The starting design is a nanobody modelled against the C4-type zinc ribbon domain-containing protein of an Eisenbacteria bacterium. The structures and binding effects described here are plausible, but they are computed, not measured.

Target sequence: MNDQLQALVALQDLDLLIREAKDPERATQEEELGFPLGGVDKLERTRERLAKQIDDRLLQLYERMSRRYDRVVVRVEGSVCLGCFMGLPTAATRRVSDSRRVENCENCGRILYRI

Starting nanobody: QVQLVESGGGLAQAGGSLRLSCAASGRTGGIRIAAWFRQPPGKEREFVAAGYFLVDLTYYADSVKGRFTISRDNAKNTVYLQMNSLKPEDTAVYYCAAATEFKLVLASSMDYWGQGTQVTVSS

The predicted pose of the binder on its target:
Amino acid sequence: MNDQLQALVALQDLDLLIREAKDPERATQEEELGFPLGGVDKLERTRERLAKQIDDRLLQLYERMSRRYDRVVVRVEGSVCLGCFMGLPTAATRRVSDSRRVENCENCGRILYRI
Amino acid sequence: QVQLVESGGGLAQAGGSLRLSCAASGRTGGIRIAAWFRQPPGKEREFVAAGYFLVDLTYYADSVKGRFTISRDNAKNTVYLQMNSLKPEDTAVYYCAAATEFKLVLASSMDYWGQGTQVTVSS
């Protein structure tokens, strides 16, 4: 997996964590358990730094698709997109494995990666 | 699938330092979070420090901020807790924990736990 896709997966993980950290029910539970809630600002600053490492076109694609899906960057398992669970053509599956470029699922449009 | 083993505990004097290690083995490639918790005598387990090392993000309990540092050695699959300026209040069993998803660090959120290592800080 190339460095750009790795950074994008981490950005997605951060975005999901930020959403969890802003949930009022989770915020109350964290105070009771001692985890410092002041970390939301820190998470957002970390997101900003990571976003700067990502190519602008890729980041814009991710941001646009995030309005539609909670998980935009998804793994391919075998020949299956784990975002929409549809099979991919053999050629598309090989491109995800061999490509240094970003590949999108032909069915759902999600950004694909393979471990 | 993952085993965590703490080491480096023991007796220290107030103002002293200790370095705890947490060696991970097994299928460690899925670990996203490493954390330290502690259980002082007669008290409930409490959060100490957490690392989201893929994004270079660390968190600390207010009681240890500035004194403790969590870090990782990727080559050794080992996470450390450097404890400086130790106080008697730091006396506890220290536990290493890990999780496979990016999530808030709560005890209930951890997938794997070590057995614990005793740290005792005398006056």

Numbering is sequential along each chain, not by an antibody scheme. The nanobody lies across a largely helical surface. In CDR1, Arg32 forms a salt bridge with target Asp13. In CDR2, Tyr52 rests on target Leu17, while Leu57 and Tyr59 cover target Lys42 and Leu43. In CDR3, Leu104 packs around target Glu20. Binder Phe47, Tyr59 and Val105 gather around Phe35 in a target loop.

The first candidate changes Tyr52 to Phe and is a much better predicted binder. The ring keeps target Leu17 and now also reaches target Phe35. Shedding the hydroxyl probably suits these nonpolar neighbours. The pose also shifts, giving binder Arg27 a salt bridge to target Glu77 and binder Arg32 a hydrogen bond to target Tyr113. This becomes the working design.

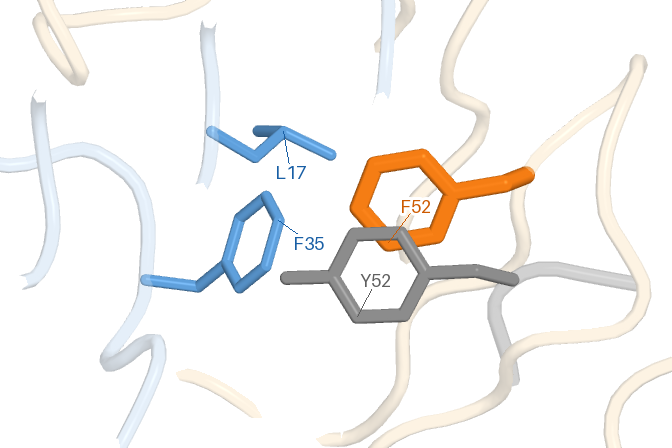
Tyr52 to Phe beside target Leu17 and Phe35, with the old side chain gray, the new one orange and target residues blue. These views use one predicted model apiece and draw its polar contacts as dashes; some don't hold up in repeat predictions, and the text doesn't count them.

With Leu106 to Arg, predicted affinity is far lower. The leucine had no stable contact; the arginine pairs with target Glu20 and hydrogen-bonds to target Gln29, but approaches the like-charged target Arg26. The binder moves, losing the new links to target Glu77 and Tyr113, which may outweigh the local gain. The change is dropped.

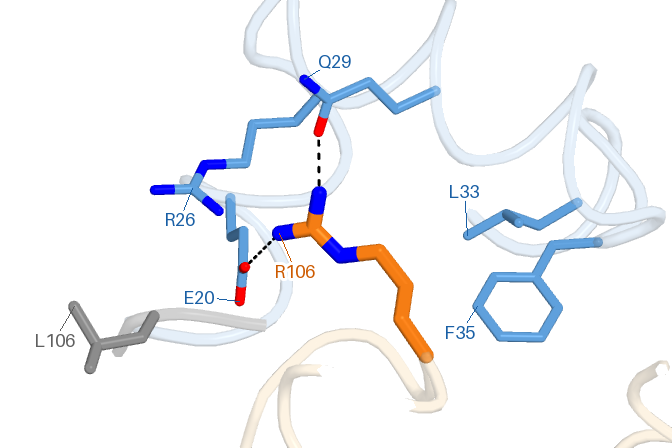
Leu106 to Arg near target Glu20, Arg26 and Gln29, with the old binder laid onto the new pose.

Together, Val105 to Leu, Ala107 to Pro and Ser109 to Asn are predicted to be neutral. Position 105 trades target Leu16 for Phe35, while the other two lose touch with the target. In the shifted pose, new CDR3 packing may offset the lost salt bridges to target Asp13 and Glu77. The working design stands.

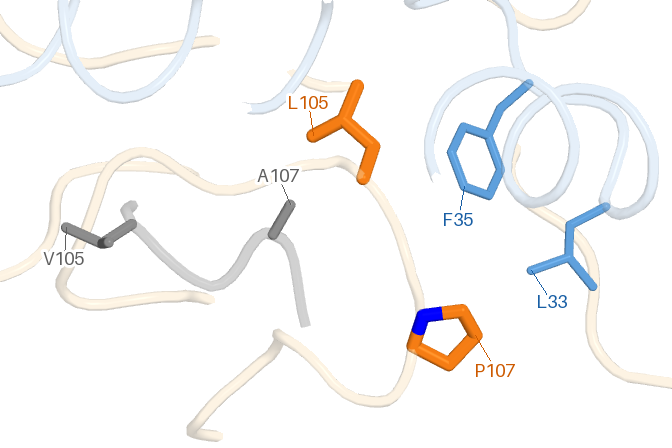
Val105 to Leu and Ala107 to Pro near target Leu33 and Phe35, with the old binder laid onto the new pose.

Combining Val55 to Phe with Leu104 to Ile gives a much poorer predicted binder. Phe55 adds packing on target Asp13, and position 104 moves from target Asp13, Leu16 and Leu17 toward Glu20, Phe35 and Leu37. The rearrangement breaks the salt bridges of binder Arg27 and Arg32, a likely cost. Neither change is kept.

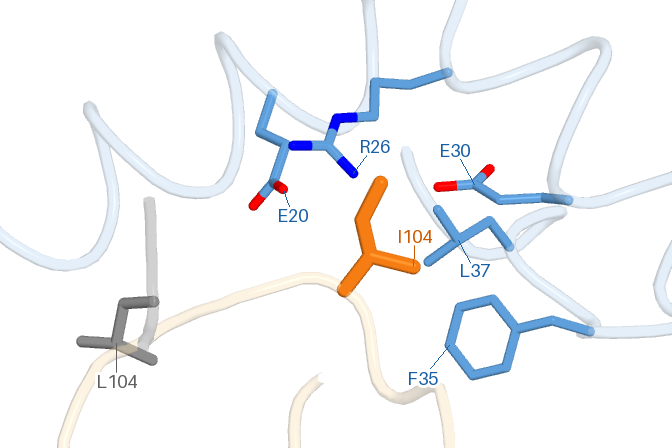
Leu104 to Ile among target Glu20, Arg26, Phe35 and Leu37, with the old binder laid onto the new pose.

Leu54 to Met, Leu106 to Ile and Met110 to Tyr lower predicted affinity. Met54 holds target Ala10 but loses Val9, Ile106 only grazes target Glu20, and Tyr110 largely gives up methionine's packing on target Phe35. Looser nonpolar contact may be responsible, and all three are discarded.

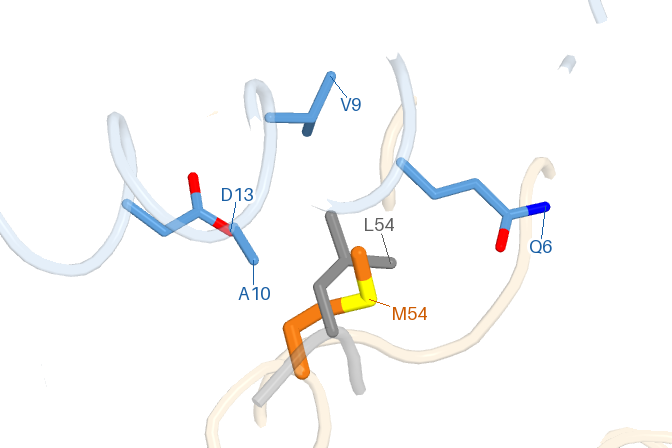
Leu54 to Met beside target Val9, Ala10 and Asp13.

The next candidate pairs Phe102 to Pro with Leu106 to Arg, which is predicted to be beneficial. As the pose shifts, position 102 leaves target Leu82 to pack on Asp13 and Leu16. Arg106 bridges to target Glu20 and hydrogen-bonds to the backbone of target Arg26, while binder Leu104 gains a backbone hydrogen bond to Glu20. Since the arginine alone was unfavorable, proline makes the difference, perhaps by reshaping CDR3; whether it needs the arginine is untested. Both enter the working design.

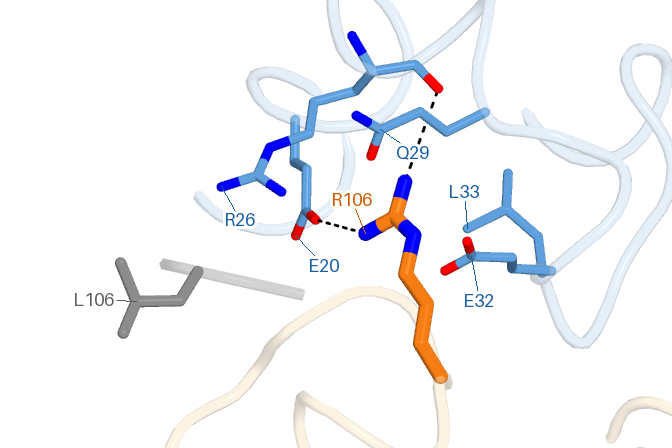
Leu106 to Arg near target Glu20, Arg26 and Leu33, with the old binder laid onto the new pose.

Predicted affinity falls sharply with Arg32 to Lys, Tyr59 to Leu and Arg106 to Gly. Lys32 preserves the salt bridge to target Asp13 but not the hydrogen bond to target Tyr113. Leu59 keeps target Phe35 but loses Lys42 and the hydrogen bond to the Gly39 backbone. Gly106 cannot pair with target Glu20. Each removes a polar contact, so their shares cannot be separated. None is kept.

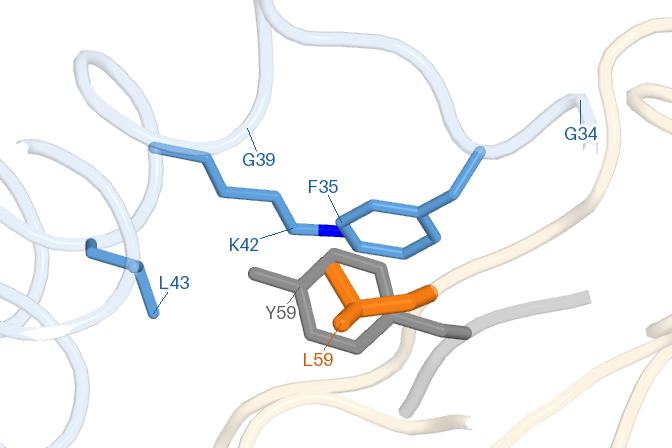
Tyr59 to Leu beside target Phe35, Gly39 and Lys42.

On its own, Leu104 to Gly makes a poorer predicted binder. The backbone hydrogen bond to target Glu20 survives, but packing on target Glu20, Ala21 and Phe35 disappears. The side chain therefore seems to contribute in its own right, and leucine stays.

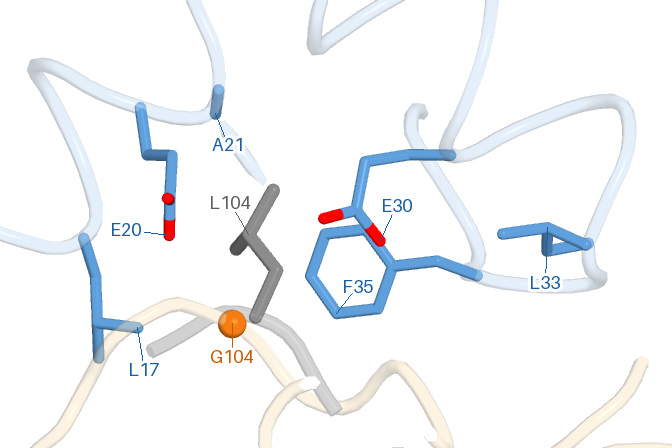
Leu104 to Gly among target Glu20, Ala21 and Phe35.

Gly29 to Leu with Val105 to Leu is predicted to be deleterious. Position 29 loses its faint contact with target Ile115. Position 105 exchanges a backbone hydrogen bond with target Gly34 for packing on target Phe35, possibly a poor trade here. The pair is set aside.

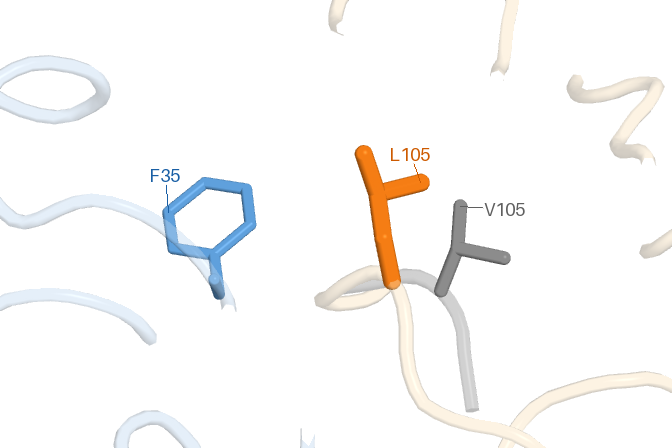
Val105 to Leu beside target Phe35.

When Phe52 to Gly accompanies Arg106 to Lys, predicted affinity is lower. Glycine leaves target Leu17 without its aromatic partner. Lys106 packs on target Leu33 and remains near the positive target Arg26, but no longer bridges to Glu20, so conserving a charge need not conserve its contacts. Either loss could matter, and neither change is adopted.

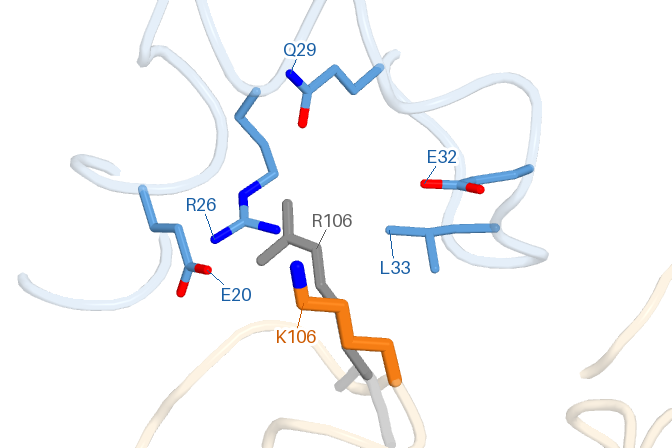
Arg106 to Lys near target Glu20, Arg26 and Leu33.

Gly30 to Leu, Val55 to Ile and Ala107 to Pro yield a better predicted binder. Where glycine barely reached target Ile115, Leu30 packs against it and target Arg75. Ile55 keeps target Leu14 and exchanges Ala10 for Asp13, while Pro107 has no lasting contact. Binder Arg27 also regains its salt bridge to target Glu77. The closer CDR1 fit is a plausible cause, though the changes come together. All three join the working design.

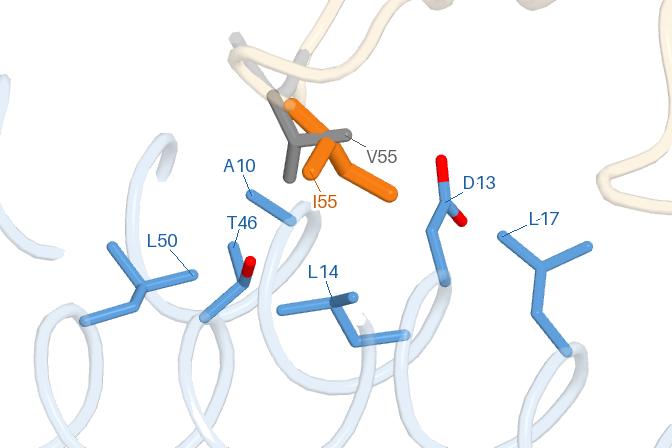
Val55 to Ile beside target Ala10, Asp13 and Leu14.

A candidate carrying Gly29 to Thr, Leu54 to Arg and Leu57 to Met has lower predicted affinity. Thr29 packs on target Ile115 and Met57 adds target Leu43, but Arg54 only brushes target Val9 and Ala10, where leucine packed. A charged side chain may suit that nonpolar patch poorly, and it forms no salt bridge with nearby target Asp13. The set is dropped.

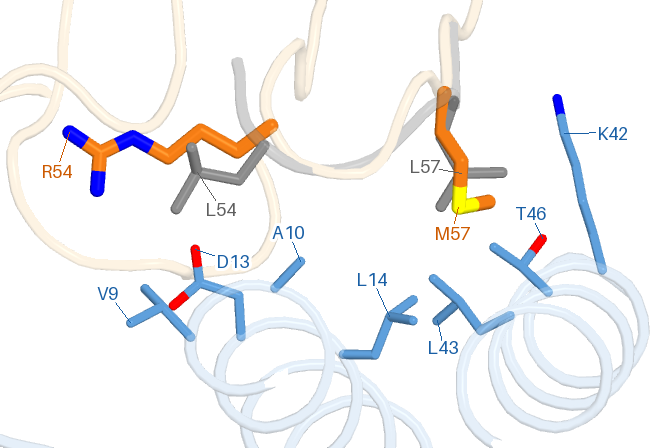
Leu57 to Met and Leu54 to Arg near target Val9, Ala10, Lys42 and Leu43.

Phe53 to Val plus Lys103 to Arg leaves predicted affinity about the same. Neither residue at 53 engages the target, and both at 103 merely skim target Leu17 and Glu20. The working design is unchanged.

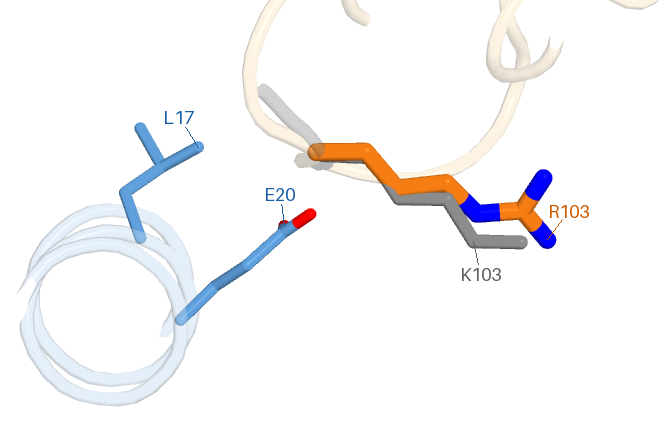
Lys103 to Arg near target Leu17 and Glu20.

Lys103 to Arg alone is predicted to be neutral. Its contact with target Leu17 and Glu20 stays marginal, with no salt bridge. This suggests that the change at 53 was not masking any sizeable effect. Lysine remains.

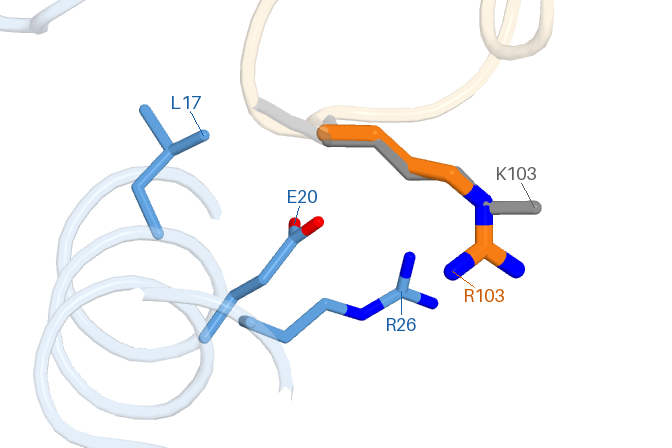
Lys103 to Arg near target Leu17, Glu20 and Arg26.

Changing Leu30 to Ala is predicted to be deleterious. Alanine loses target Arg75 and scarcely reaches target Ile115. This single change supports the idea that a larger nonpolar side chain helps here, and Leu30 is retained.

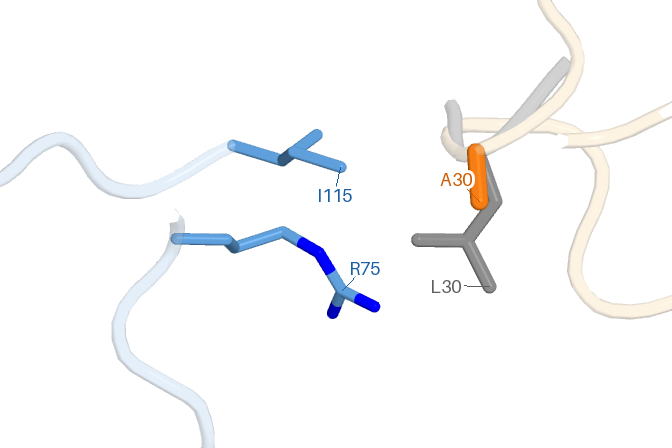
Leu30 to Ala beside target Arg75 and Ile115.

Gly29 to Leu with Lys103 to Arg is neither a better nor a poorer predicted binder. Leu29 grazes target Ile115 much as glycine did, and position 103 stays peripheral. Extra bulk seems to offer little unless it packs, and neither change is carried forward.

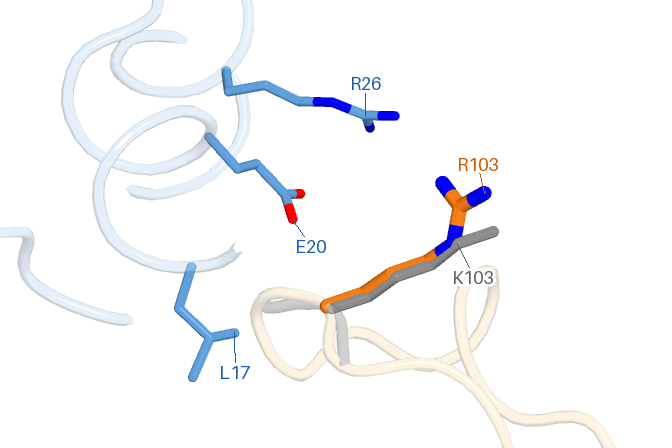
Lys103 to Arg alongside target Leu17, Glu20 and Arg26.

With Leu104 to Tyr and Val105 to Thr, the result is a poorer predicted binder. Tyr104 loses target Phe35 but reaches target Arg26 and Glu30 and hydrogen-bonds to the backbone of target Ala21. Thr105 packs on Phe35, which valine only brushed. These contacts do not readily explain the decline. The working design stands.

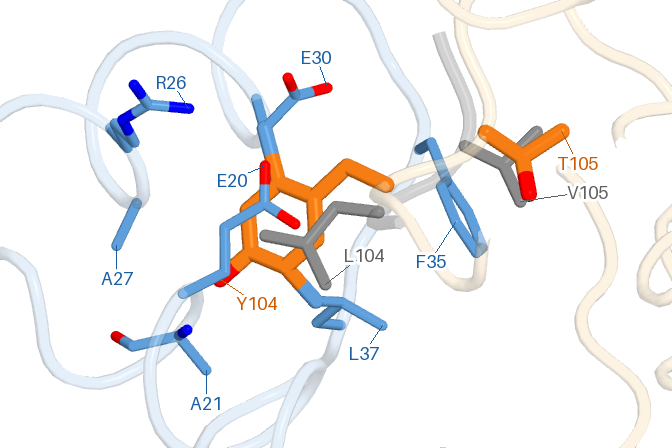
Leu104 to Tyr and Val105 to Thr among target Ala21, Arg26, Glu30 and Phe35.

Ile55 to Trp, Tyr59 to Trp and Val105 to Met are predicted to be strongly deleterious. Trp55 leaves target Asp13 and Leu14 for Ala10 and Thr46, Trp59 leaves target Phe35 and Leu37 for Leu17 and Leu43, and Met105 makes only glancing contact. Binder Leu30 and Leu54 also lose packing. The large rings may be too bulky for the existing fit, and none of the changes is kept.

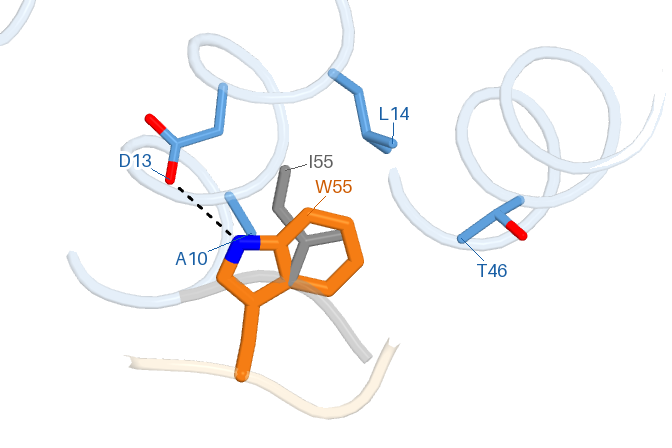
Ile55 to Trp near target Ala10, Asp13, Leu14 and Thr46, with the old binder laid onto the new pose.

The best design overall carries Gly30 to Leu, Tyr52 to Phe, Val55 to Ile, Phe102 to Pro, Leu106 to Arg and Ala107 to Pro. It is a much better predicted binder than the start, with a confidently modelled interface.

Final nanobody: QVQLVESGGGLAQAGGSLRLSCAASGRTGLIRIAAWFRQPPGKEREFVAAGFFLIDLTYYADSVKGRFTISRDNAKNTVYLQMNSLKPEDTAVYYCAAATEPKLVRPSSMDYWGQGTQVTVSS

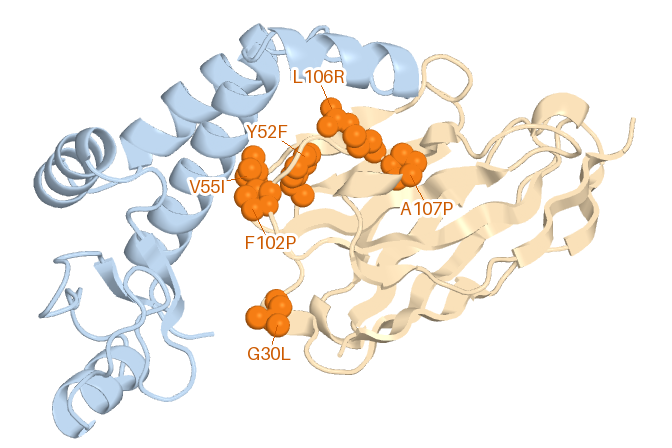
The final complex, with the target pale blue, the binder pale orange and side chains that differ from the start as orange spheres.

For this target, the predictions favor close nonpolar packing. Along the target helix from Val9 to Leu17, that means binder Phe52, Leu54, Ile55 and Pro102. Binder Tyr59 and Leu104 cover target Phe35 and Leu37, Leu57 rests on target Lys42 and Thr46, and Leu30 fills the space by target Arg75 and Ile115. Single changes give the clearest support to phenylalanine at 52 and leucine at 30 and 104.

Charged partners complete the modelled interface: binder Arg32 with target Asp13, Arg27 with target Glu77, Glu101 with target Arg71, and Arg106 with target Glu20, the last favored only alongside Pro102. Binder positions 53 and 103 tolerate the substitutions tried. The predictions disfavor trimming 30 or 104 and, less certainly because those changes came in groups, large rings at 55, a charge at 54 or replacing Tyr59. Above all, they disfavor new contacts that come at the price of established ones elsewhere.